# A helical minibinder against a RelE/ParE family toxin

The starting design is an 85-residue helical minibinder that lays its fourth helix against a type II toxin-antitoxin system RelE/ParE family toxin from Flavobacteriaceae. All structures and binding effects here come from computation, not experiment.

Target sequence: MVEVVWRKLALKQLNEAYTFIKKDSLPAAEKVRDEIFDKAEALKLNPEIYPIDKYRKDNDGSVRAFEVYHYRIAYQITKSQIRILIVRHSKREPFKY

Starting binder: SLRERADELNEAPNGGEEEVIAALRILLRFVEEAGLADDPEVARIVREARRILADGASPEALRRQVRLLLMIVFTYIDREERRAQ

The two are predicted to dock like this:
Amino acid sequence: MVEVVWRKLALKQLNEAYTFIKKDSLPAAEKVRDEIFDKAEALKLNPEIYPIDKYRKDNDGSVRAFEVYHYRIAYQITKSQIRILIVRHSKREPFKY
Amino acid sequence: SLRERADELNEAPNGGEEEVIAALRILLRFVEEAGLADDPEVARIVREARRILADGASPEALRRQVRLLLMIVFTYIDREERRAQ
Repeated sequence: MVEVVWRKLALKQLNEAYTFIKKDSLPAAEKVRDEIFDKAEALKLNPEIYPIDKYRKDNDGSVRAFEVYHYRIAYQITKSQIRILIVRHSKREPFKY
Repeated sequence: SLRERADELNEAPNGGEEEVIAALRILLRFVEEAGLADDPEVARIVREARRILADGASPEALRRQVRLLLMIVFTYIDREERRAQ
């Protein structure tokens, strides 16, 4: 069974998203944060459920992404891990990484 | 350093249940000793972490609580590093 791991950068970005939404609504911020955590954990059961991330340079098919509200969450599938790589606002200009 | 210690604890949710519980206790103690629970939102997270430690929870709930506390701690560390500059 693969493990879901979070890069420190991804957790920081999630916190930035949470803090931004909280300015308008604490319940909305909590809902978005929790949904992101829930969907990331569910990847253990079906890692390839979401499309390949078109913003990842030289993506061999291992990096995929999903969206919650206005945030895109990119993750990488390896043999032993699902690695949560970034959490970015989906309307920002595409930045390849 | 404090940042290095927090970075090590970021790996705890990737480990077994004993490692996750140990990390939760360490982070909870740090958050309380640093006075961060004066914030009502942080206080609520601390209360849920204490309930989980007392009553148990699913592996997913345990990992969630560790990650929530890590988000609080990384925010605190970032602030302390800016203040020291």

On binder helix 4, Arg67 rests against target Trp6 and Phe37 and hydrogen-bonds to the backbone of target Val4. Binder Arg64 forms salt bridges with target Asp34 and Asp38, while binder Met71 nestles among target Leu11, Leu14, Asn15 and Phe37. Helix 1 meets the target's N-terminal strand and Lys8, and helix 3 reaches its Tyr18, Lys22 and Glu30.

Each mutant is built on and compared with the reference, the best design so far, which at first is the starting design.

## 1. R63E + D78W

R63E + D78W is predicted to bind far more weakly. In the reference, these helix 4 positions only graze the target, Arg63 at target Glu3 and Asp78 at target Lys12. The mutant cannot be placed reliably on the target, so there are no new contacts to interpret and neither mutation can be blamed alone.

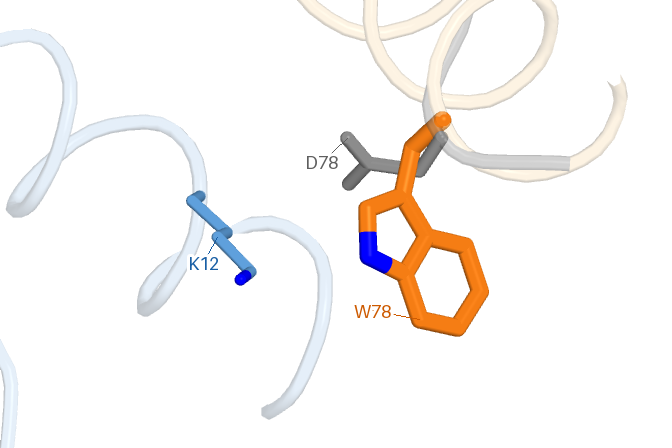
D78W near target Lys12, with the mutant laid onto the earlier pose, the old side chain in gray, the new one in orange and the target in blue. Here and below, any dashes link polar atoms that lie close in one sampled model; some don't hold up in repeat predictions, and the text doesn't count them.

## 2. E41F

E41F is expected to hurt binding. The binder's glutamate on helix 3 hydrogen-bonds to target Tyr18 and pairs with target Lys22, whereas phenylalanine simply leans on target Lys22 and Leu26. The added nonpolar contact apparently cannot repay the loss of those polar interactions.

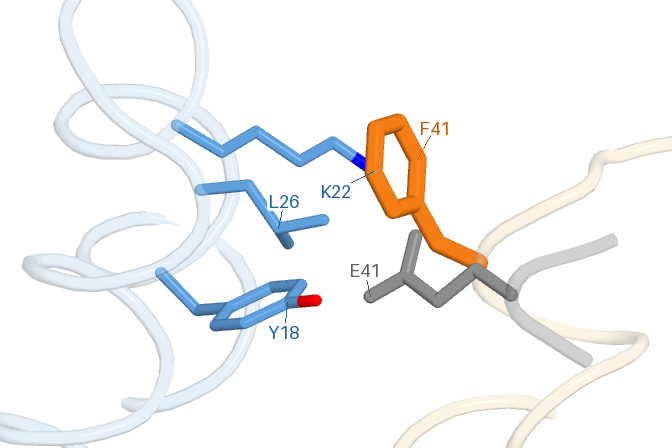
E41F with target Tyr18, Lys22 and Leu26.

## 3. E60I + L68I

Predicted binding is stronger with E60I + L68I, which becomes the reference. On helix 4, binder Glu60 sits near the like charge of target Glu41, and its neutral replacement rests against target Asp38. Binder Ile68 keeps the leucine's contact with target Arg33 and adds target Phe37. Binder Asn14 also shifts from target Val5 to Glu3 and gains a hydrogen bond to the target's Val4 backbone. Less repulsion and a closer fit are both plausible causes, but their shares cannot be separated.

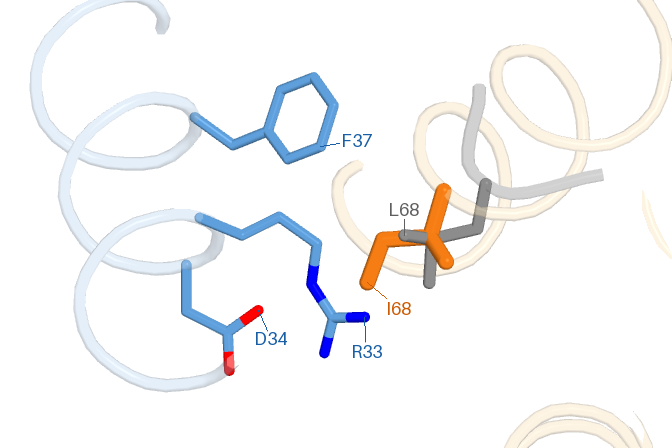
L68I with target Arg33, Asp34 and Phe37.

## 4. D7N

D7N leaves predicted binding about the same and is not kept. Asp7 on binder helix 1 forms a salt bridge with target Lys8, which the neutral asparagine only brushes. This charge pair seems to contribute little, as is common where water competes for both partners.

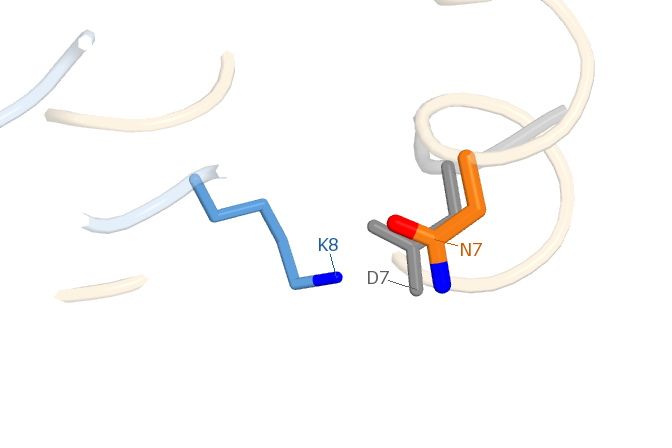
D7N beside target Lys8.

## 5. R64I

R64I is predicted to destabilize the complex greatly. Arg64 on binder helix 4 lies across target Asp34, Phe37 and Asp38, pairing with both aspartates. Isoleucine still touches the latter two residues but forms no salt bridges, suggesting that this acidic patch needs a positive partner as well as cover.

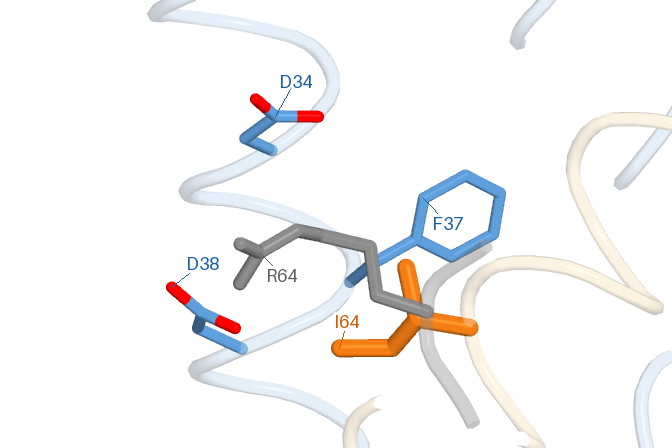
R64I with target Asp34, Phe37 and Asp38.

## 6. D7E + R44E

With D7E + R44E, predicted binding is essentially unchanged, and the reference stays. Binder Glu7 still touches target Lys8 but loses the salt bridge, again suggesting that it is dispensable. On helix 3, binder Arg44 only skims target Leu26 in this reference, and glutamate finds no lasting partner.

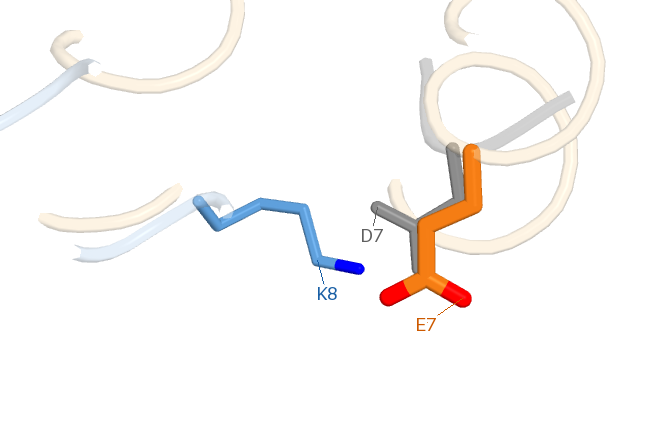
D7E beside target Lys8.

## 7. R3L

The R3L mutant is predicted to bind more weakly. Arg3 on binder helix 1 lies near the positive charge of target Lys8, which leucine hardly reaches. Removing a like charge would ordinarily seem useful, so the contacts do not explain this result.

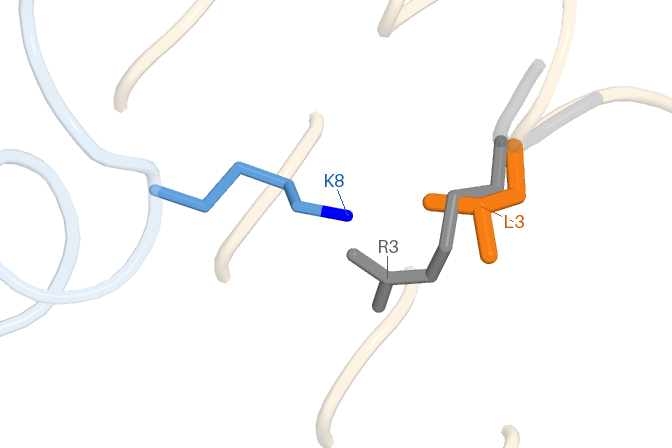
R3L beside target Lys8.

## 8. R44Q + M71Y

Predicted binding is much weaker with R44Q + M71Y. Met71 on binder helix 4 fits against target Leu14 and Asn15, while tyrosine meets target Leu11 and Asn15. Binder Gln44 only grazes target Leu26 and Glu30, and binder Glu41 loses its hydrogen bond to target Tyr18. A rigid ring may fit less well than flexible methionine, although M71Y is not tested alone.

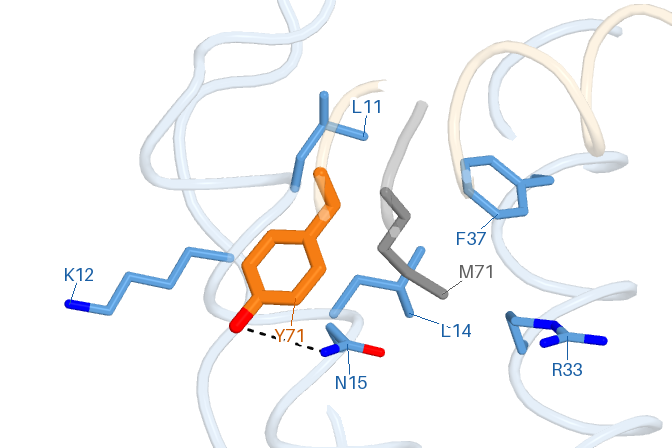
M71Y among target Leu11, Lys12, Leu14, Asn15, Arg33 and Phe37.

## 9. R44A

R44A is expected to make little difference to binding and is not carried forward. Shortening the binder's arginine to alanine removes a marginal contact with target Leu26, consistent with a position that bears little of the interface.

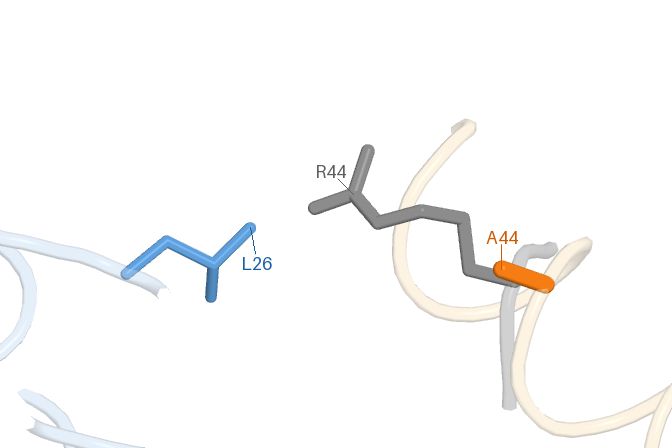
R44A near target Leu26.

## 10. R67Y + I68W

R67Y + I68W is expected to hurt binding severely. Binder Tyr67 touches target Trp6, Leu11 and Phe37, but it loses the salt bridge that arginine makes with target Glu41, and its backbone hydrogen bond moves from target Val4 to Trp6. Binder Trp68 adds target Asp34 to the isoleucine's contacts, while binder Asn14 loses its hydrogen bond to target Val4. Adjacent bulky rings may disturb the polar network at the center of the interface.

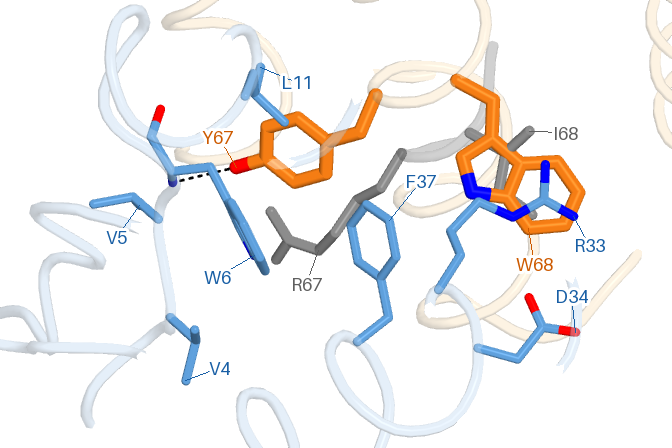
R67Y + I68W with target Val4, Val5, Trp6, Leu11, Arg33, Asp34 and Phe37.

## 11. R44I

The R44I mutant is predicted to bind about as well as the reference, which stays. Isoleucine gives up the arginine's light touch on target Leu26 and makes no persistent contact, so its hydrophobic surface appears to go unused.

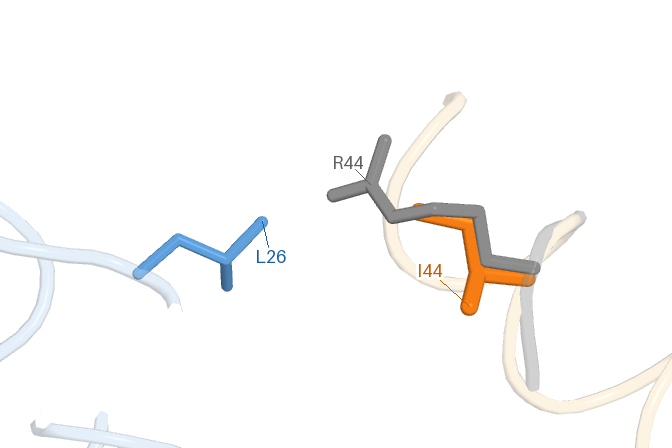
R44I near target Leu26.

## 12. R63Y

R63Y has no clear effect on predicted binding and is not kept. Arg63 on binder helix 4 sits close to the like charge of target Lys44, whereas tyrosine lies against target Glu41. Binder Asn14 also loses contact with target Glu3. These changes may be minor or may cancel.

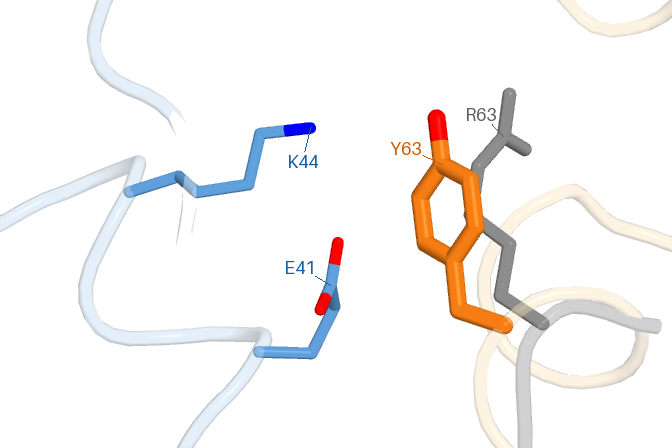
R63Y with target Glu41 and Lys44.

## 13. R44W + T75Y

R44W + T75Y is predicted to destabilize the complex severely. In the reference, binder Arg44 brushes target Leu26, and Thr75 on binder helix 4 brushes target Asn15. Neither new ring engages the target consistently. The added bulk may be hard to accommodate, but such faint lost contacts do not explain so large an effect.

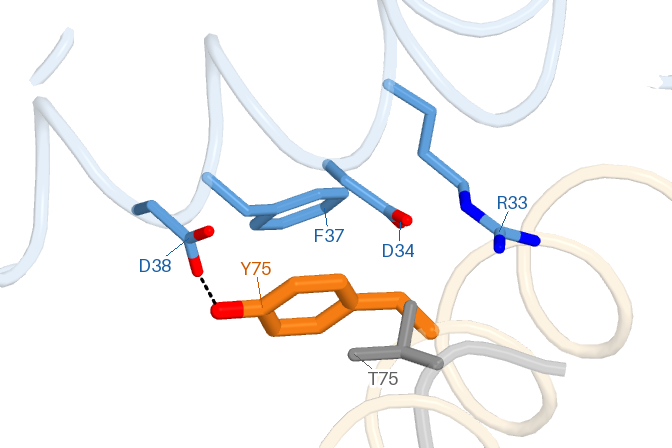
T75Y with target Arg33, Asp34, Phe37 and Asp38, with the old binder laid onto the new pose.

## 14. D78E

The D78E mutant is predicted to bind more tightly and becomes the reference. Asp78, toward the end of binder helix 4, already forms a salt bridge with target Lys12. Glutamate keeps it and also lies against the lysine, probably because its extra methylene gives more reach.

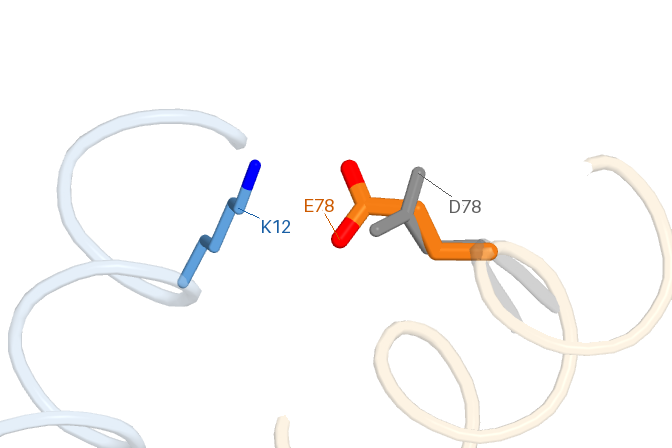
D78E beside target Lys12.

## 15. I72P

With I72P, predicted binding is far weaker. Neither side chain at this binder position holds a contact with the target, but proline lacks the amide hydrogen a helix needs and probably distorts helix 4. In keeping with that, binder Ile60 loses contact with target Asp38, and binder Arg64 no longer lies snugly against target Asp34.

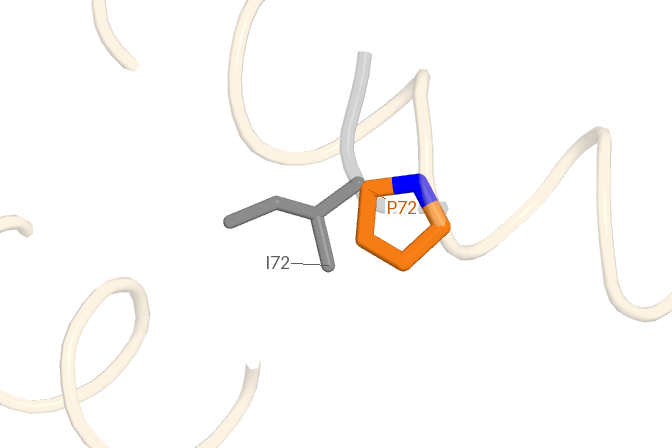
I72P, with no target residue close enough to be drawn.

## 16. R67W

R67W is expected to hurt binding. Like the binder's arginine, tryptophan rests against target Trp6 and Phe37, but it makes neither the hydrogen bond to target Val4 nor the salt bridge with target Glu41. Covering the aromatic patch thus seems to be only part of this position's job.

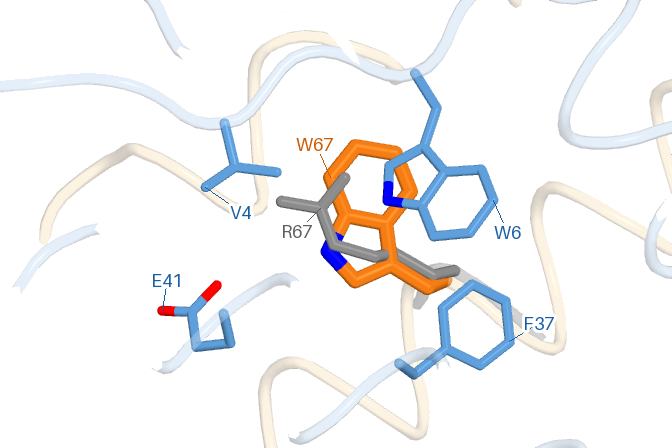
R67W with target Val4, Trp6, Phe37 and Glu41.

## 17. F74H + E78D

F74H + E78D is predicted to stabilize the complex and becomes the reference. Phe74 on binder helix 4 touches target Lys8 and Leu11, and binder Glu78 pairs with target Lys12, yet neither replacement keeps a regular contact. Binder Arg63 gains contact with target Glu41, while binder Asp7 and Asn10 lose their polar links to target Lys8 and Trp6.

These changes do not readily explain the gain. However, E78D restores the original aspartate, so this design differs from mutant 3 only by F74H, which points to histidine as useful in that background.

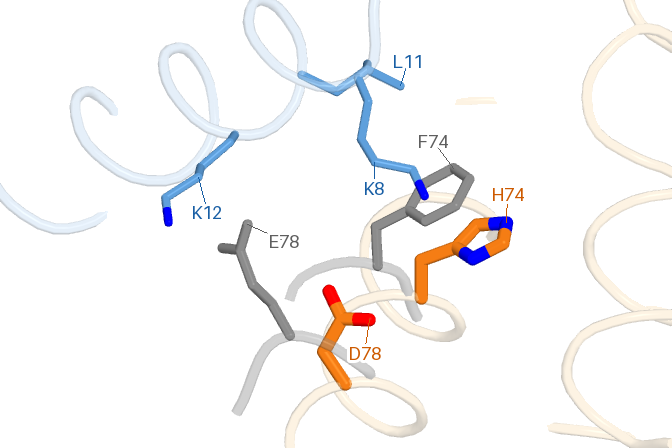
F74H + E78D with target Lys8, Leu11 and Lys12.

## 18. N10H

The N10H mutant is predicted to bind much more weakly. Asn10 on binder helix 1 has no stable target contact in this reference, whereas histidine touches target Lys8 and hydrogen-bonds to the target's Trp6 backbone. Binder Asp7 and Thr75 regain polar links to target Lys8 and Asn15, but binder Asn14 loses its hydrogen bond to target Val4. That loss may matter, though the contacts give no clear explanation.

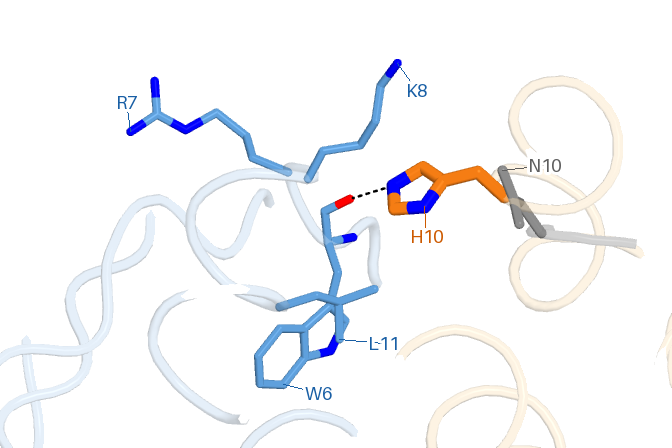
N10H with target Trp6, Arg7, Lys8 and Leu11.

## 19. A61R

Predicted binding holds about level with A61R, and the reference stays. Neither alanine nor arginine at this position on binder helix 4 engages the target, so the added charge appears to find no partner there.

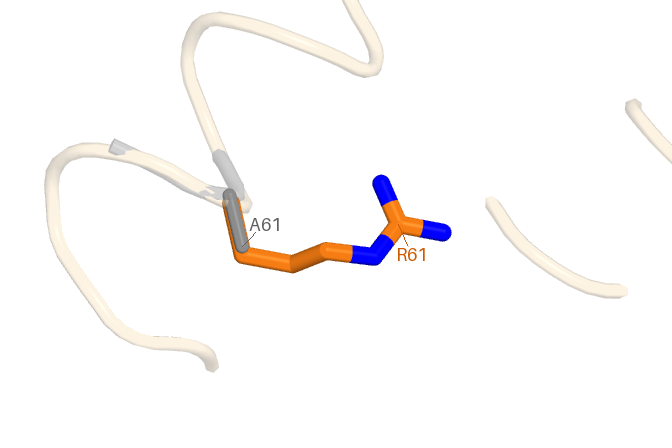
A61R, with no target residue near enough to be shown.

## The final design

The best design is mutant 17, which carries E60I + L68I + F74H relative to the start. It is predicted to bind far more tightly than the starting design, and its interface is modelled with confidence.

Final binder: SLRERADELNEAPNGGEEEVIAALRILLRFVEEAGLADDPEVARIVREARRILADGASPIALRRQVRILLMIVHTYIDREERRAQ

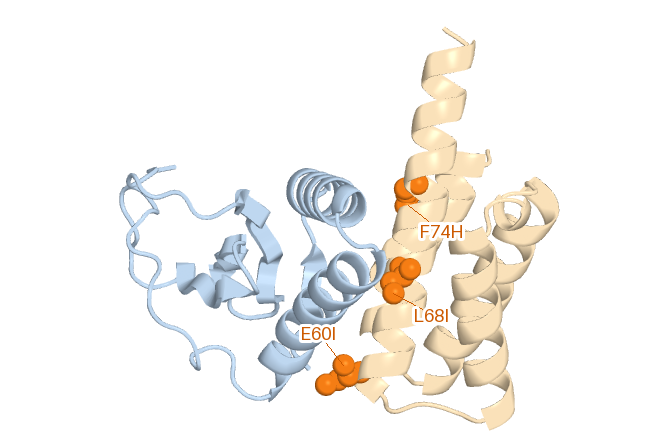
The final complex, with the target in pale blue, the binder in pale orange and the side chains that differ from the start as orange spheres.

## What this target wants from a binder

The predictions favor an unbroken helix 4 with arginine at binder positions 64 and 67. Both combine nonpolar contact around target Phe37 with polar interactions: the first with the acidic patch at target Asp38, the second with target Glu41 and the Val4 backbone. On the flanks, they favor glutamate at binder position 41, facing target Tyr18 and Lys22, and possibly the hydrogen bond from binder Asn14 to the target's strand.

Around these anchors, the favored side chains are nonpolar and moderate in size: isoleucine at binder positions 60 and 68, introduced together, and methionine at 71. Histidine is preferred to phenylalanine at 74, and arginine to leucine at 3, for unclear reasons. Binder positions 7, 44, 61 and 63 tolerate the single mutations tried without predicted gain.

The predictions argue against trading the charged anchors for hydrophobic residues, putting proline in helix 4, or placing histidine at binder position 10. They also disfavor the double mutants that put large aromatic rings at binder positions 68, 71, 75 or 78. Added contacts alone are a poor guide to stronger predicted binding.